# Variants of a minibinder against Leptospira 4a-hydroxytetrahydrobiopterin dehydratase

The target was 4a-hydroxytetrahydrobiopterin dehydratase from Leptospira.

Target sequence: MSSARKMDPEEIRKNLPDSWEVLPIDGVYRIRKNFPFSTYSEGIRFVNEIAREAERLDHHPDLKVGYGNVGLEVFTHSLKGLSNLDLELALFSEKAYKADVS

Starting binder sequence: MRIEVKMKEKHGKILVKELEKAGFKIEEVKKYFDEESGEDILAITFDMGYMVDESSNGEAELAKLPEKEFDKALEKALEKSIEIIVKVFENN

Predicted starting complex, target first:
């Protein structure tokens, strides 16, 4: 199981599509992206794929599920910031999303 | 993993009941008026890593999923949550 290595927000931005938000909330950086879906069930299937990866990494995002989208937000609580695990989960979500909507 | 689901109040009330019946612990239910849609919305938060385990006498206990059967228990919880949410959405 990988240990978390702290990453600067700019390092994270360089490794993710521009669609990802990299923002501080109360001084703690997190990353966030909204993933649109045509149906609720497609969004929930995406949620389940993310959940399996989160368990594999032992690193868990917050998810917000609406009628046609899933919002994903993640950071590393123990570092009060961003880490390689945040990036790894974000990159997985991109791959999973592309597979889901192809 | 913490999940927040936003639905019209009517649908959200059904989702809360079904999630509780399935053994998920509801962490928070917030109600607010959405000016854009003109509807009351429930924002329902639950954690997929914890399920309420009810004893034979109906008493509820909070239990983390067992580690040695974790993958199977997690898959069941995820499949059940999908069935509940889709059923609520598509039948209303």
């Amino acid at each position: 199981m990988s240990s978390a290595r702290k990453m600067d927000p700019e390092e994270i931005r360089k490794n993710l599509p521009d669609s990802w938000e990299v923002l501080p909330i109360d001084g703690v950086y997190r990353i966030r992206k909204n993933f649109p879906f045509s149906t609720y069930s497609e969004g929930i299937r995406f949620v389940n794929e993310i959940a399996r990866e989160a368990e594999r990494l032992d690193h868990h995002p917050d998810l917000k599920v609406g009628y046609g989208n899933v919002g994903l937000e993640v950071f590393t609580h123990s570092l009060k910031g961003l880490s390689n695990l945040d990036l790894e989960l974000a990159l997985f979500s991109e791959k999973a999303y592309k597979a889901d909507v192809s | 993993m913490r999940i927040e689901v936003k639905m019209k109040e009517k649908h959200g009330k059904i989702l809360v009941k079904e999630l509780e019946k399935a053994g998920f612990k509801i962490e928070e239910v917030k109600k607010y008026f959405d000016e854009e849609s003109g509807e009351d919305i429930l924002a329902i938060t639950f954690d997929m890593g914890y399920m309420v385990d009810e004893s034979s006498n109906g008493e509820a206990e909070l239990a983390k999923l067992p580690e040695k059967e974790f993958d199977k228990a997690l898959e069941k919880a995820l499949e059940k949550s999908i069935e509940i949410i889709v059923k609520v959405f598509e039948n209303n």

All structures and outcomes here were computed, so each verdict reflects a prediction and not a measured affinity.

## Leu78Lys and Ile82Val

The predicted affinity of the Leu78Lys/Ile82Val variant came out about even with the starting design. In the binder's second helix, Lys78 exchanged leucine's packing against target Asn48 and Ala51 for a salt bridge to Glu55. The shorter Val82 only grazed target Ile44 and Asn48, while binder Val86 picked up Ile44. Gains and losses may have cancelled, and the start remained the current lead.

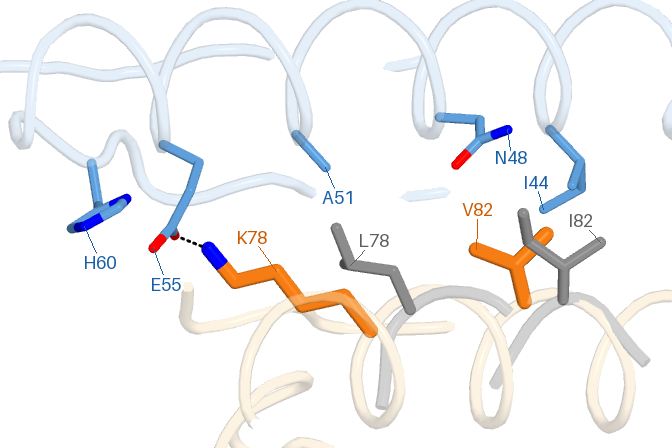
Leu78Lys and Ile82Val near target Ile44, Asn48 and Glu55, with the old binder overlaid on the new pose, old side chains gray, new ones orange and target residues blue. In every panel, a dashed line is a polar contact in that particular model; the text goes by what most predictions agree on, which may be fewer bonds.

## Glu4Arg

The modelled outcome of Glu4Arg for target engagement was a large loss. Glu4, in the binder's first strand, had formed backbone hydrogen bonds with target Leu63 and Val65 and rested against Lys64. The variant could not be placed reliably, so repulsion between arginine and that lysine was only a plausible explanation.

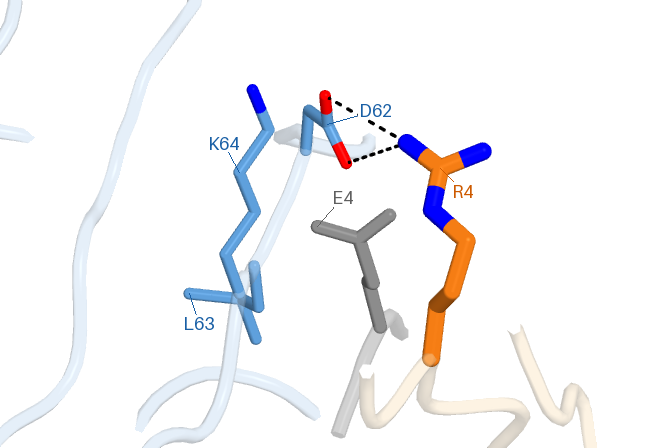
Glu4Arg beside target Asp62, Leu63 and Lys64.

## Phe89Leu

The Phe89Leu variant was expected to bind about as well as the current lead. Phe89, in the second helix, had lain against target Tyr40 and Tyr67, whereas leucine made no lasting contact. The contacts did not explain why this cost so little. Phenylalanine was retained.

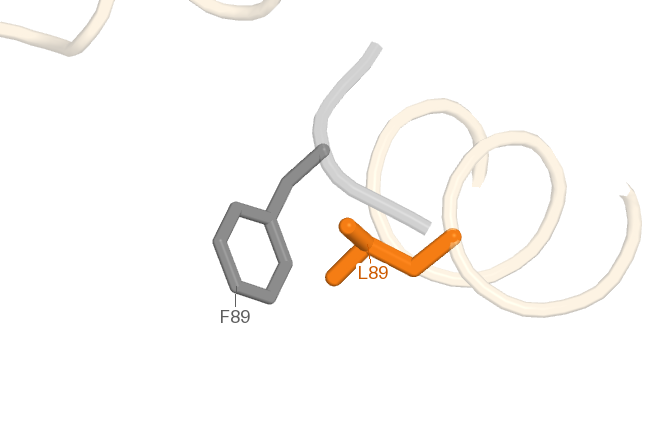
Phe89Leu, with the old binder overlaid on the new pose and no target residue near enough to draw.

## Glu4Lys and Ile85Phe

With Glu4Lys and Ile85Phe, the binder was predicted to hold the target more loosely. Glu4 had paired with the target strand, and Ile85 in the second helix had touched target Tyr40 and Ile44. No dependable pose emerged, leaving both the charge reversal and the added bulk as possible causes.

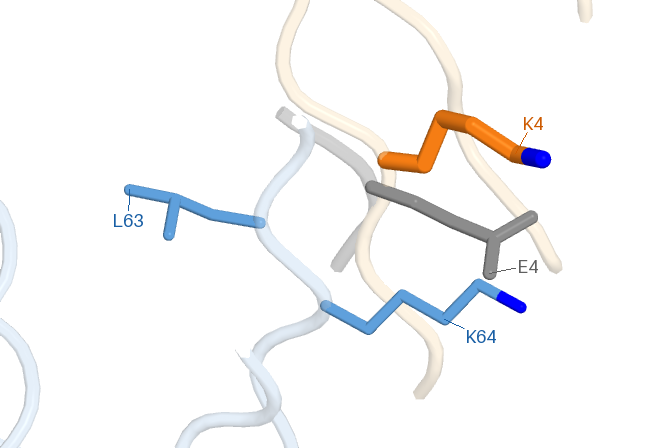
Glu4Lys near target Leu63 and Lys64, with the variant overlaid on the earlier design's pose.

## Glu4Asp and Glu75Arg

The computed affinity of the Glu4Asp/Glu75Arg variant fell behind the current lead. Aspartate kept the negative charge on a shorter side chain, while Arg75 reversed the charge of a second-helix residue that had brushed target Arg52. Poorer reach toward target Lys64 or repulsion between the arginines could have contributed, but the pose was too uncertain to tell.

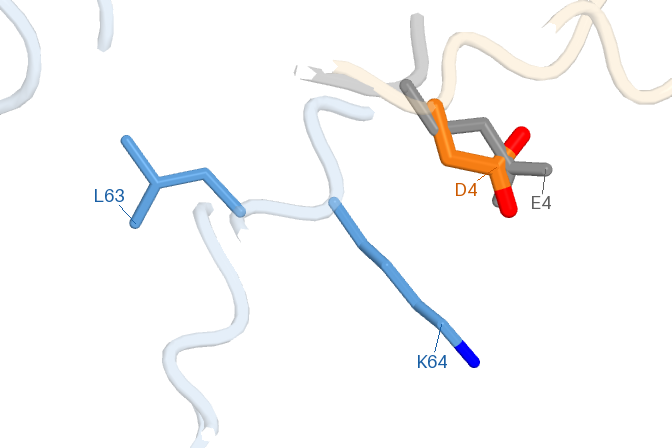
Glu4Asp beside target Leu63 and Lys64.

## Ile82Tyr and Val86Asn

Ile82Tyr with Val86Asn brought essentially no change in predicted engagement. Tyr82 kept isoleucine's contact with target Ile44 but traded Asn48 for Ser41. Asn86 hydrogen-bonded to that serine, where valine had simply packed, and binder Met7 lost target Tyr67. The patch seemed to tolerate polar groups without rewarding them, and neither mutation was kept.

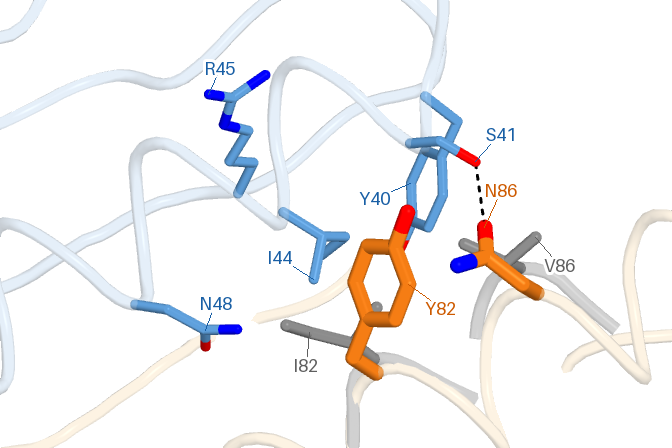
Ile82Tyr and Val86Asn near target Ser41, Ile44 and Asn48.

## Leu78Arg and Ile82Leu

The Leu78Arg/Ile82Leu variant was expected to bind far more tightly than the current lead. Arg78 preserved the packing against target Ala51 and hydrogen-bonded to Asn48, despite lying near the like-charged Arg52. Leu82 reached target Val47 in addition to Ile44 and Asn48. Elsewhere on the binder, Ile3 gained target Val47 and Val65, Val86 gained target Ile44, and Met7 lost target Tyr67.

Arginine's long stem and polar tip may have suited this mixed surface, and leucine's different branching may have seated the helix better, although their effects were not separated. Both were carried forward in the new lead.

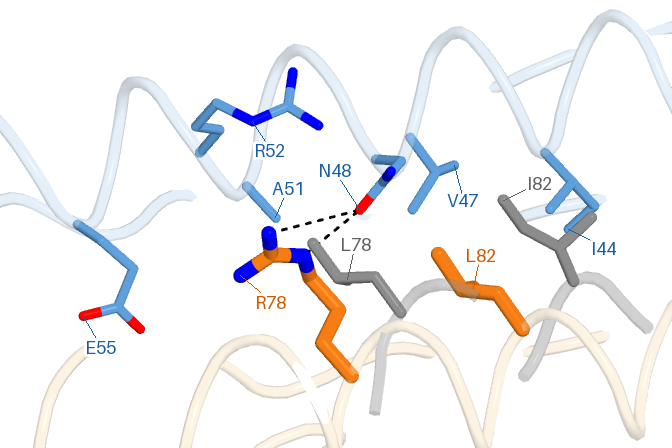
Leu78Arg and Ile82Leu with target Ile44, Val47, Asn48, Ala51 and Arg52.

## Val86Leu

With Val86Leu, modelled binding was much like that of the current lead. Valine had touched target Ile44, and leucine added Ser41. However, binder Ile3 lost target Val47 and binder Ile85 lost target Ile44, perhaps offsetting the extra reach. The lead was unchanged.

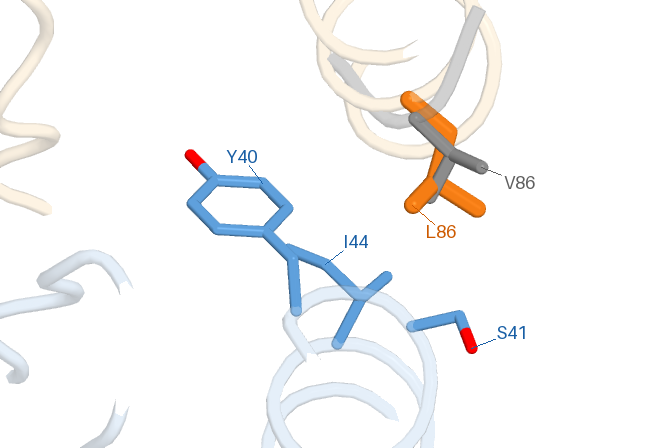
Val86Leu near target Tyr40, Ser41 and Ile44.

## Ile3Tyr and Lys8Leu

The predicted affinity of the Ile3Tyr/Lys8Leu variant came out far behind the current lead. In the first strand, Ile3 had nestled among target Val47, Leu63 and Val65, while Lys8 had packed against target Tyr67 and made a backbone hydrogen bond to it. Tyrosine might have crowded the aliphatic patch, but there was no trustworthy pose, and neither mutation could be singled out.

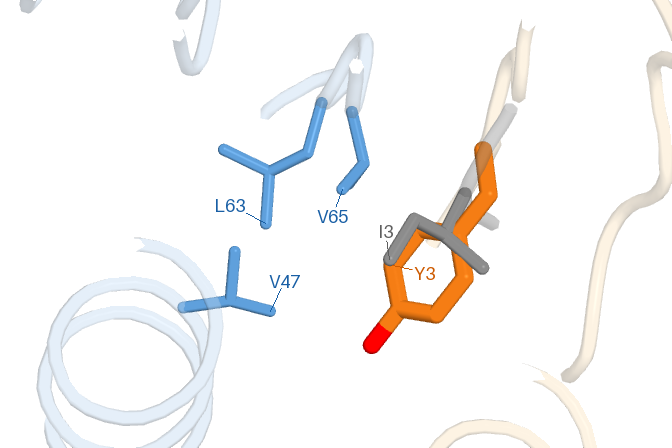
Ile3Tyr with target Val47, Leu63 and Val65.

## Glu4Lys and Glu79Thr

The computed outcome of Glu4Lys with Glu79Thr was a large loss of engagement. Lys4 kept the backbone pairing but set a positive side chain against target Lys64. In the second helix, Thr79 gave up glutamate's glancing contacts with target Asn48 and Arg52, and binder Ile3 and Leu82 both lost target Val47. Each mutation removed an acid near a basic target residue, suggesting an electrostatic cost.

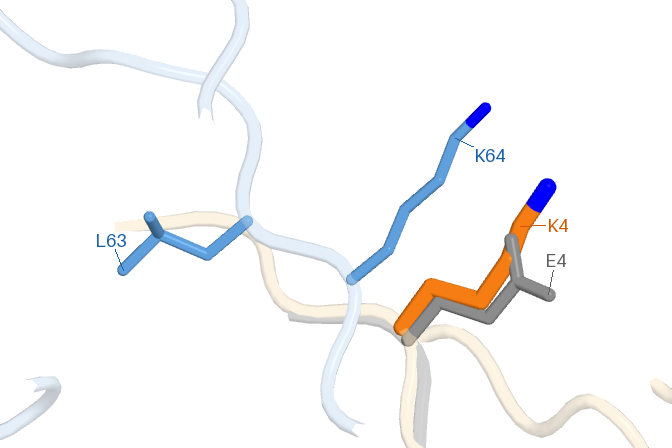
Glu4Lys beside target Leu63 and Lys64.

## Glu4Leu and Lys8Leu

The Glu4Leu/Lys8Leu variant was expected to bind far less tightly than the current lead. Both positions retained their backbone hydrogen bonds, and Leu4 still touched target Lys64, but Leu8 no longer packed against target Tyr67. Binder Ile3 and Leu82 again lost target Val47. Strand pairing alone was apparently insufficient to preserve the fit.

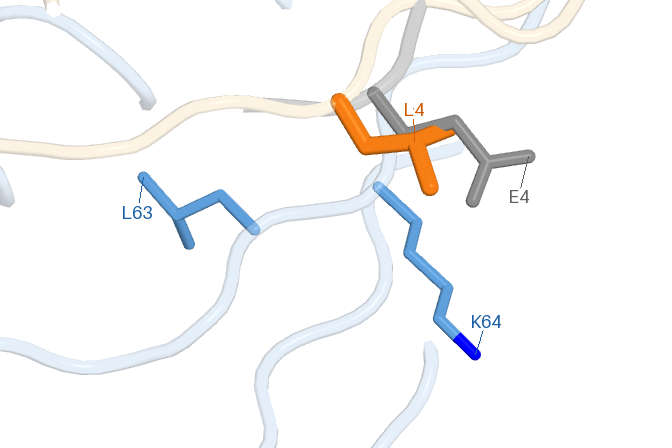
Glu4Leu beside target Leu63 and Lys64.

## Leu82Trp

With Leu82Trp, the binder was predicted to hold the target much more loosely. Tryptophan retained target Ile44 and Asn48 but lost Val47. Binder Ile3 also lost target Val47 and Val65, and Arg78 lost its hydrogen bond to target Asn48. The large ring probably disturbed the surrounding fit, outweighing a backbone bond gained between binder Arg2 and target Leu63 and packing gained between binder Leu74 and target Glu55.

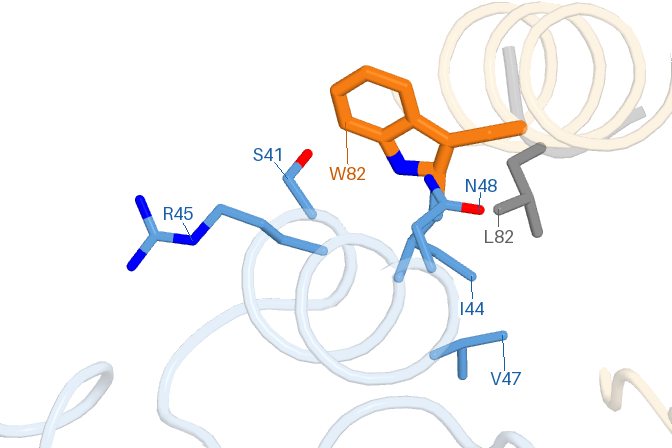
Leu82Trp near target Ile44, Val47 and Asn48.

## Gly49Tyr

The modelled affinity of the Gly49Tyr variant came out ahead of the current lead. Gly49, in a binder loop, had made no stable contact, whereas tyrosine hydrogen-bonded to target Glu55 and packed against both Glu55 and His60. Binder Met1, Arg2 and Leu74 gained contacts with target His60, Leu63 and Glu55, respectively, though binder Ile3 lost target Val47. A ring bearing a hydroxyl seemed well suited to extending the interface over this polar patch, and the variant became the current lead.

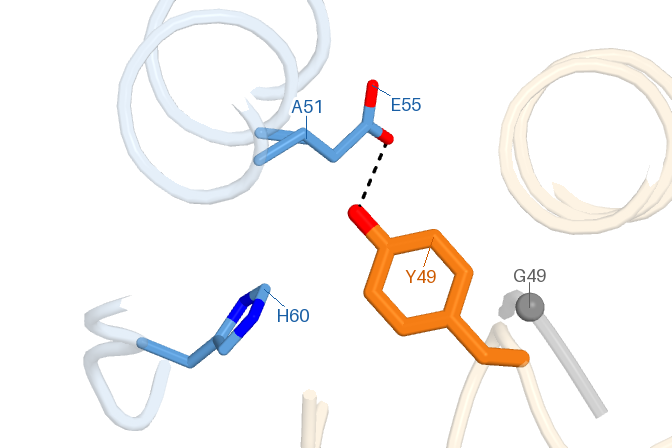
Gly49Tyr with target Ala51, Glu55 and His60.

## Arg2Phe and Ile41Arg

The predicted outcome of Arg2Phe with Ile41Arg was a loss of engagement. Phe2 lacked the backbone hydrogen bond to target Leu63 and only skimmed Pro61, Asp62 and Leu63. Arg41, in the binder's third strand, made a new contact with target Tyr67, while binder Arg78 stopped packing against target Glu55. Frayed strand pairing was one possible cause, but neither mutation was tested alone.

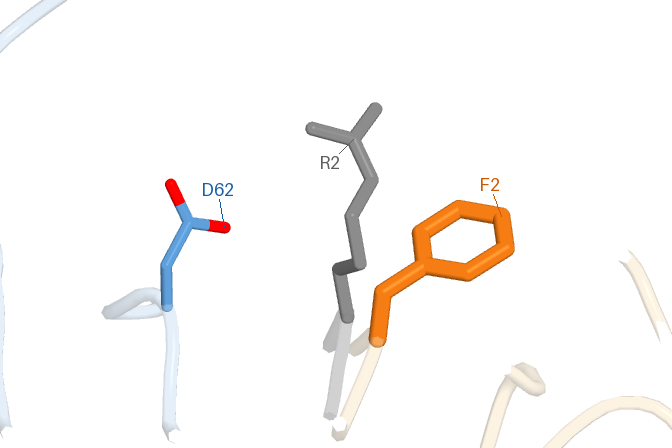
Arg2Phe beside target Asp62.

## Met1Leu and Phe89Met

The Met1Leu/Phe89Met variant was expected to bind less tightly than the current lead. At the binder's N-terminus, Leu1 kept target Ala51, Pro61 and Leu63 but lost His60. Met89 preserved the contacts with target Tyr40 and Tyr67, and binder Arg78 lost its packing against target Glu55. The earlier tolerance of Phe89Leu hinted that methionine's reach at position 1 mattered more, without establishing it.

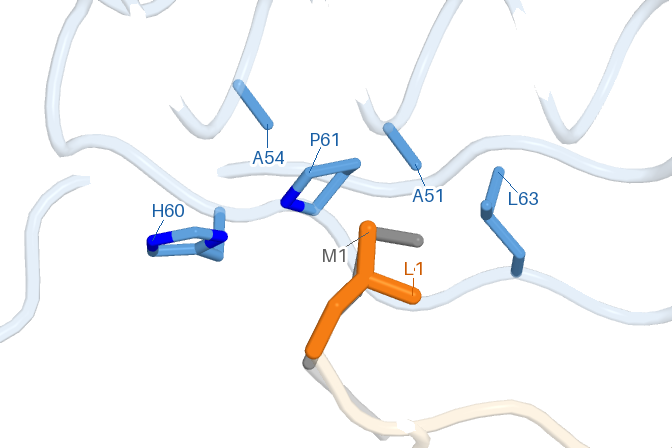
Met1Leu near target Ala51, His60, Pro61 and Leu63.

## Phe70Lys and Val86Leu

With Phe70Lys and Val86Leu, computed binding was tighter. Phe70, in the second helix, had no persistent target contact, whereas lysine formed a salt bridge with Asp58 in a target loop. Leu86 again added target Ser41 to its contact with Ile44. Since Val86Leu alone had been neutral in an earlier lead, the salt bridge was the likelier contributor. Both mutations were carried forward.

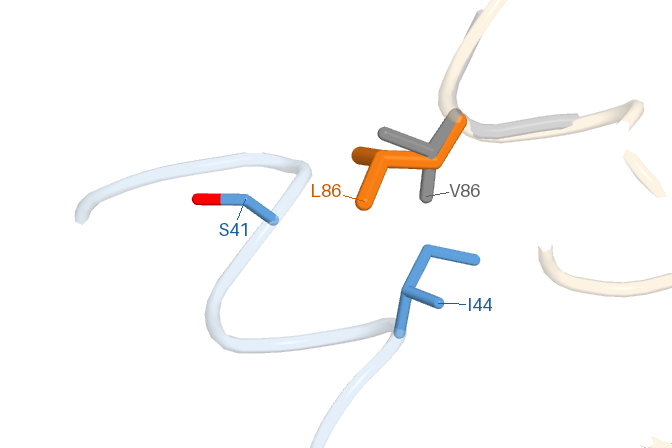
Val86Leu beside target Ser41 and Ile44.

## Ile41Thr and Arg78Met

The predicted affinity of the Ile41Thr/Arg78Met variant fell far behind the current lead. Binder position 41 made no sustained contact before or after. Met78 still packed against target Ala51 and Arg52, but lacked arginine's hydrogen bond to Asn48 and its salt bridge to Glu55. Binder Tyr49 and Leu74 stopped packing against that glutamate, and binder Asp71 now lay close to its like charge.

New salt bridges from binder Glu75 and Glu79 to target Arg52 did not compensate. Arginine's charged tip may have organized this region, although an indirect effect of Thr41 remained possible.

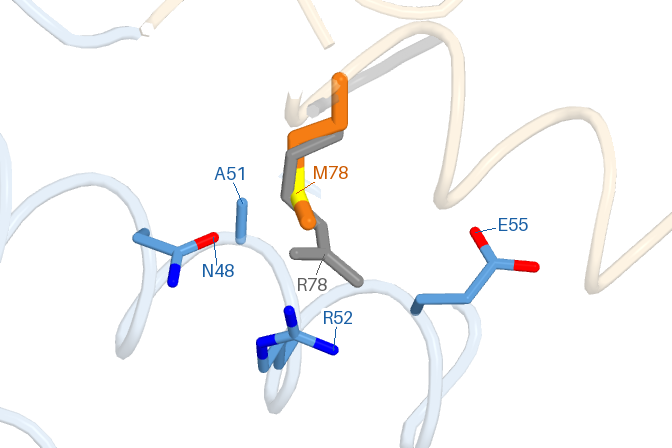
Arg78Met with target Asn48, Ala51, Arg52 and Glu55.

## Glu4Tyr

The modelled outcome of Glu4Tyr was a loss of engagement. Tyrosine kept the backbone pairing and the contact with target Lys64, and added Asp62. However, binder Ile3, Met7 and Tyr49 lost target Val65, Tyr40 and His60, respectively. Every variant replacing Glu4 had fared worse, suggesting that both its charge and its length suited the site.

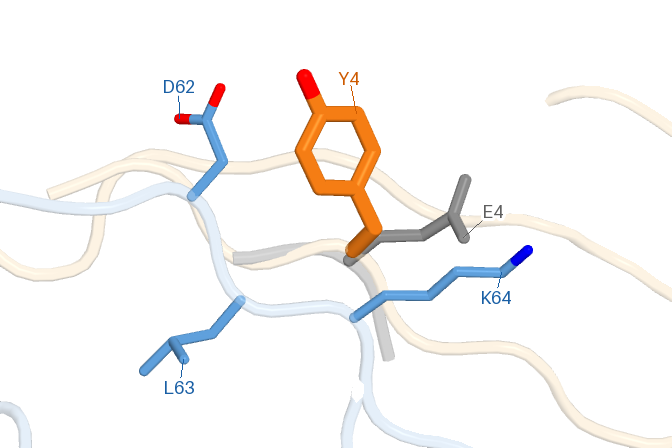
Glu4Tyr beside target Asp62, Leu63 and Lys64.

## The best design and what the predictions favored

The best design carried Gly49Tyr, Phe70Lys, Leu78Arg, Ile82Leu and Val86Leu. It had a confidently modelled interface and was predicted to bind far more tightly than the start.

Final binder sequence: MRIEVKMKEKHGKILVKELEKAGFKIEEVKKYFDEESGEDILAITFDMYYMVDESSNGEAELAKLPEKEKDKALEKAREKSLEIILKVFENN

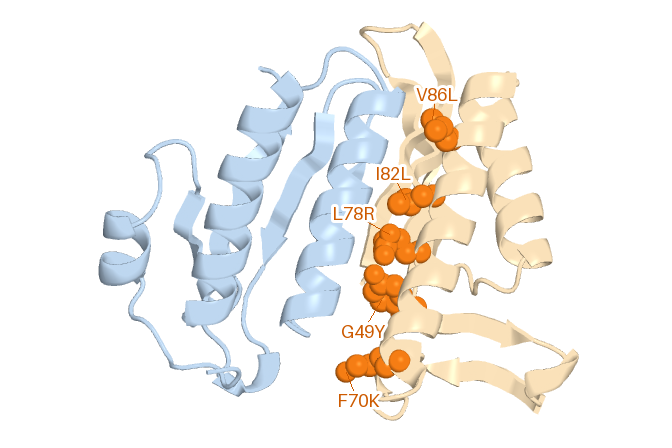
The whole final complex, with the target pale blue, the binder pale orange and side chains that differ from the start as orange spheres.

The predictions favored a first binder strand paired with target Leu63 and Val65, with methionine just ahead of it at position 1, an aliphatic residue at 3 and glutamate at 4 beside target Lys64. On the second helix, they favored leucine at 82 against target Ile44 and Val47, together with arginine at 78 spanning target Asn48 and Glu55. Tyrosine at 49 and lysine at 70 extended the interface over target Glu55, His60 and Asp58. Binder positions 86 and 89 appeared more tolerant.

The clearest things to avoid were replacing binder Glu4 and putting tryptophan at 82. Variants that removed Met1, Arg2, Ile3, Lys8 or Arg78 were also disfavored, though each carried a second mutation that could have shared the cost.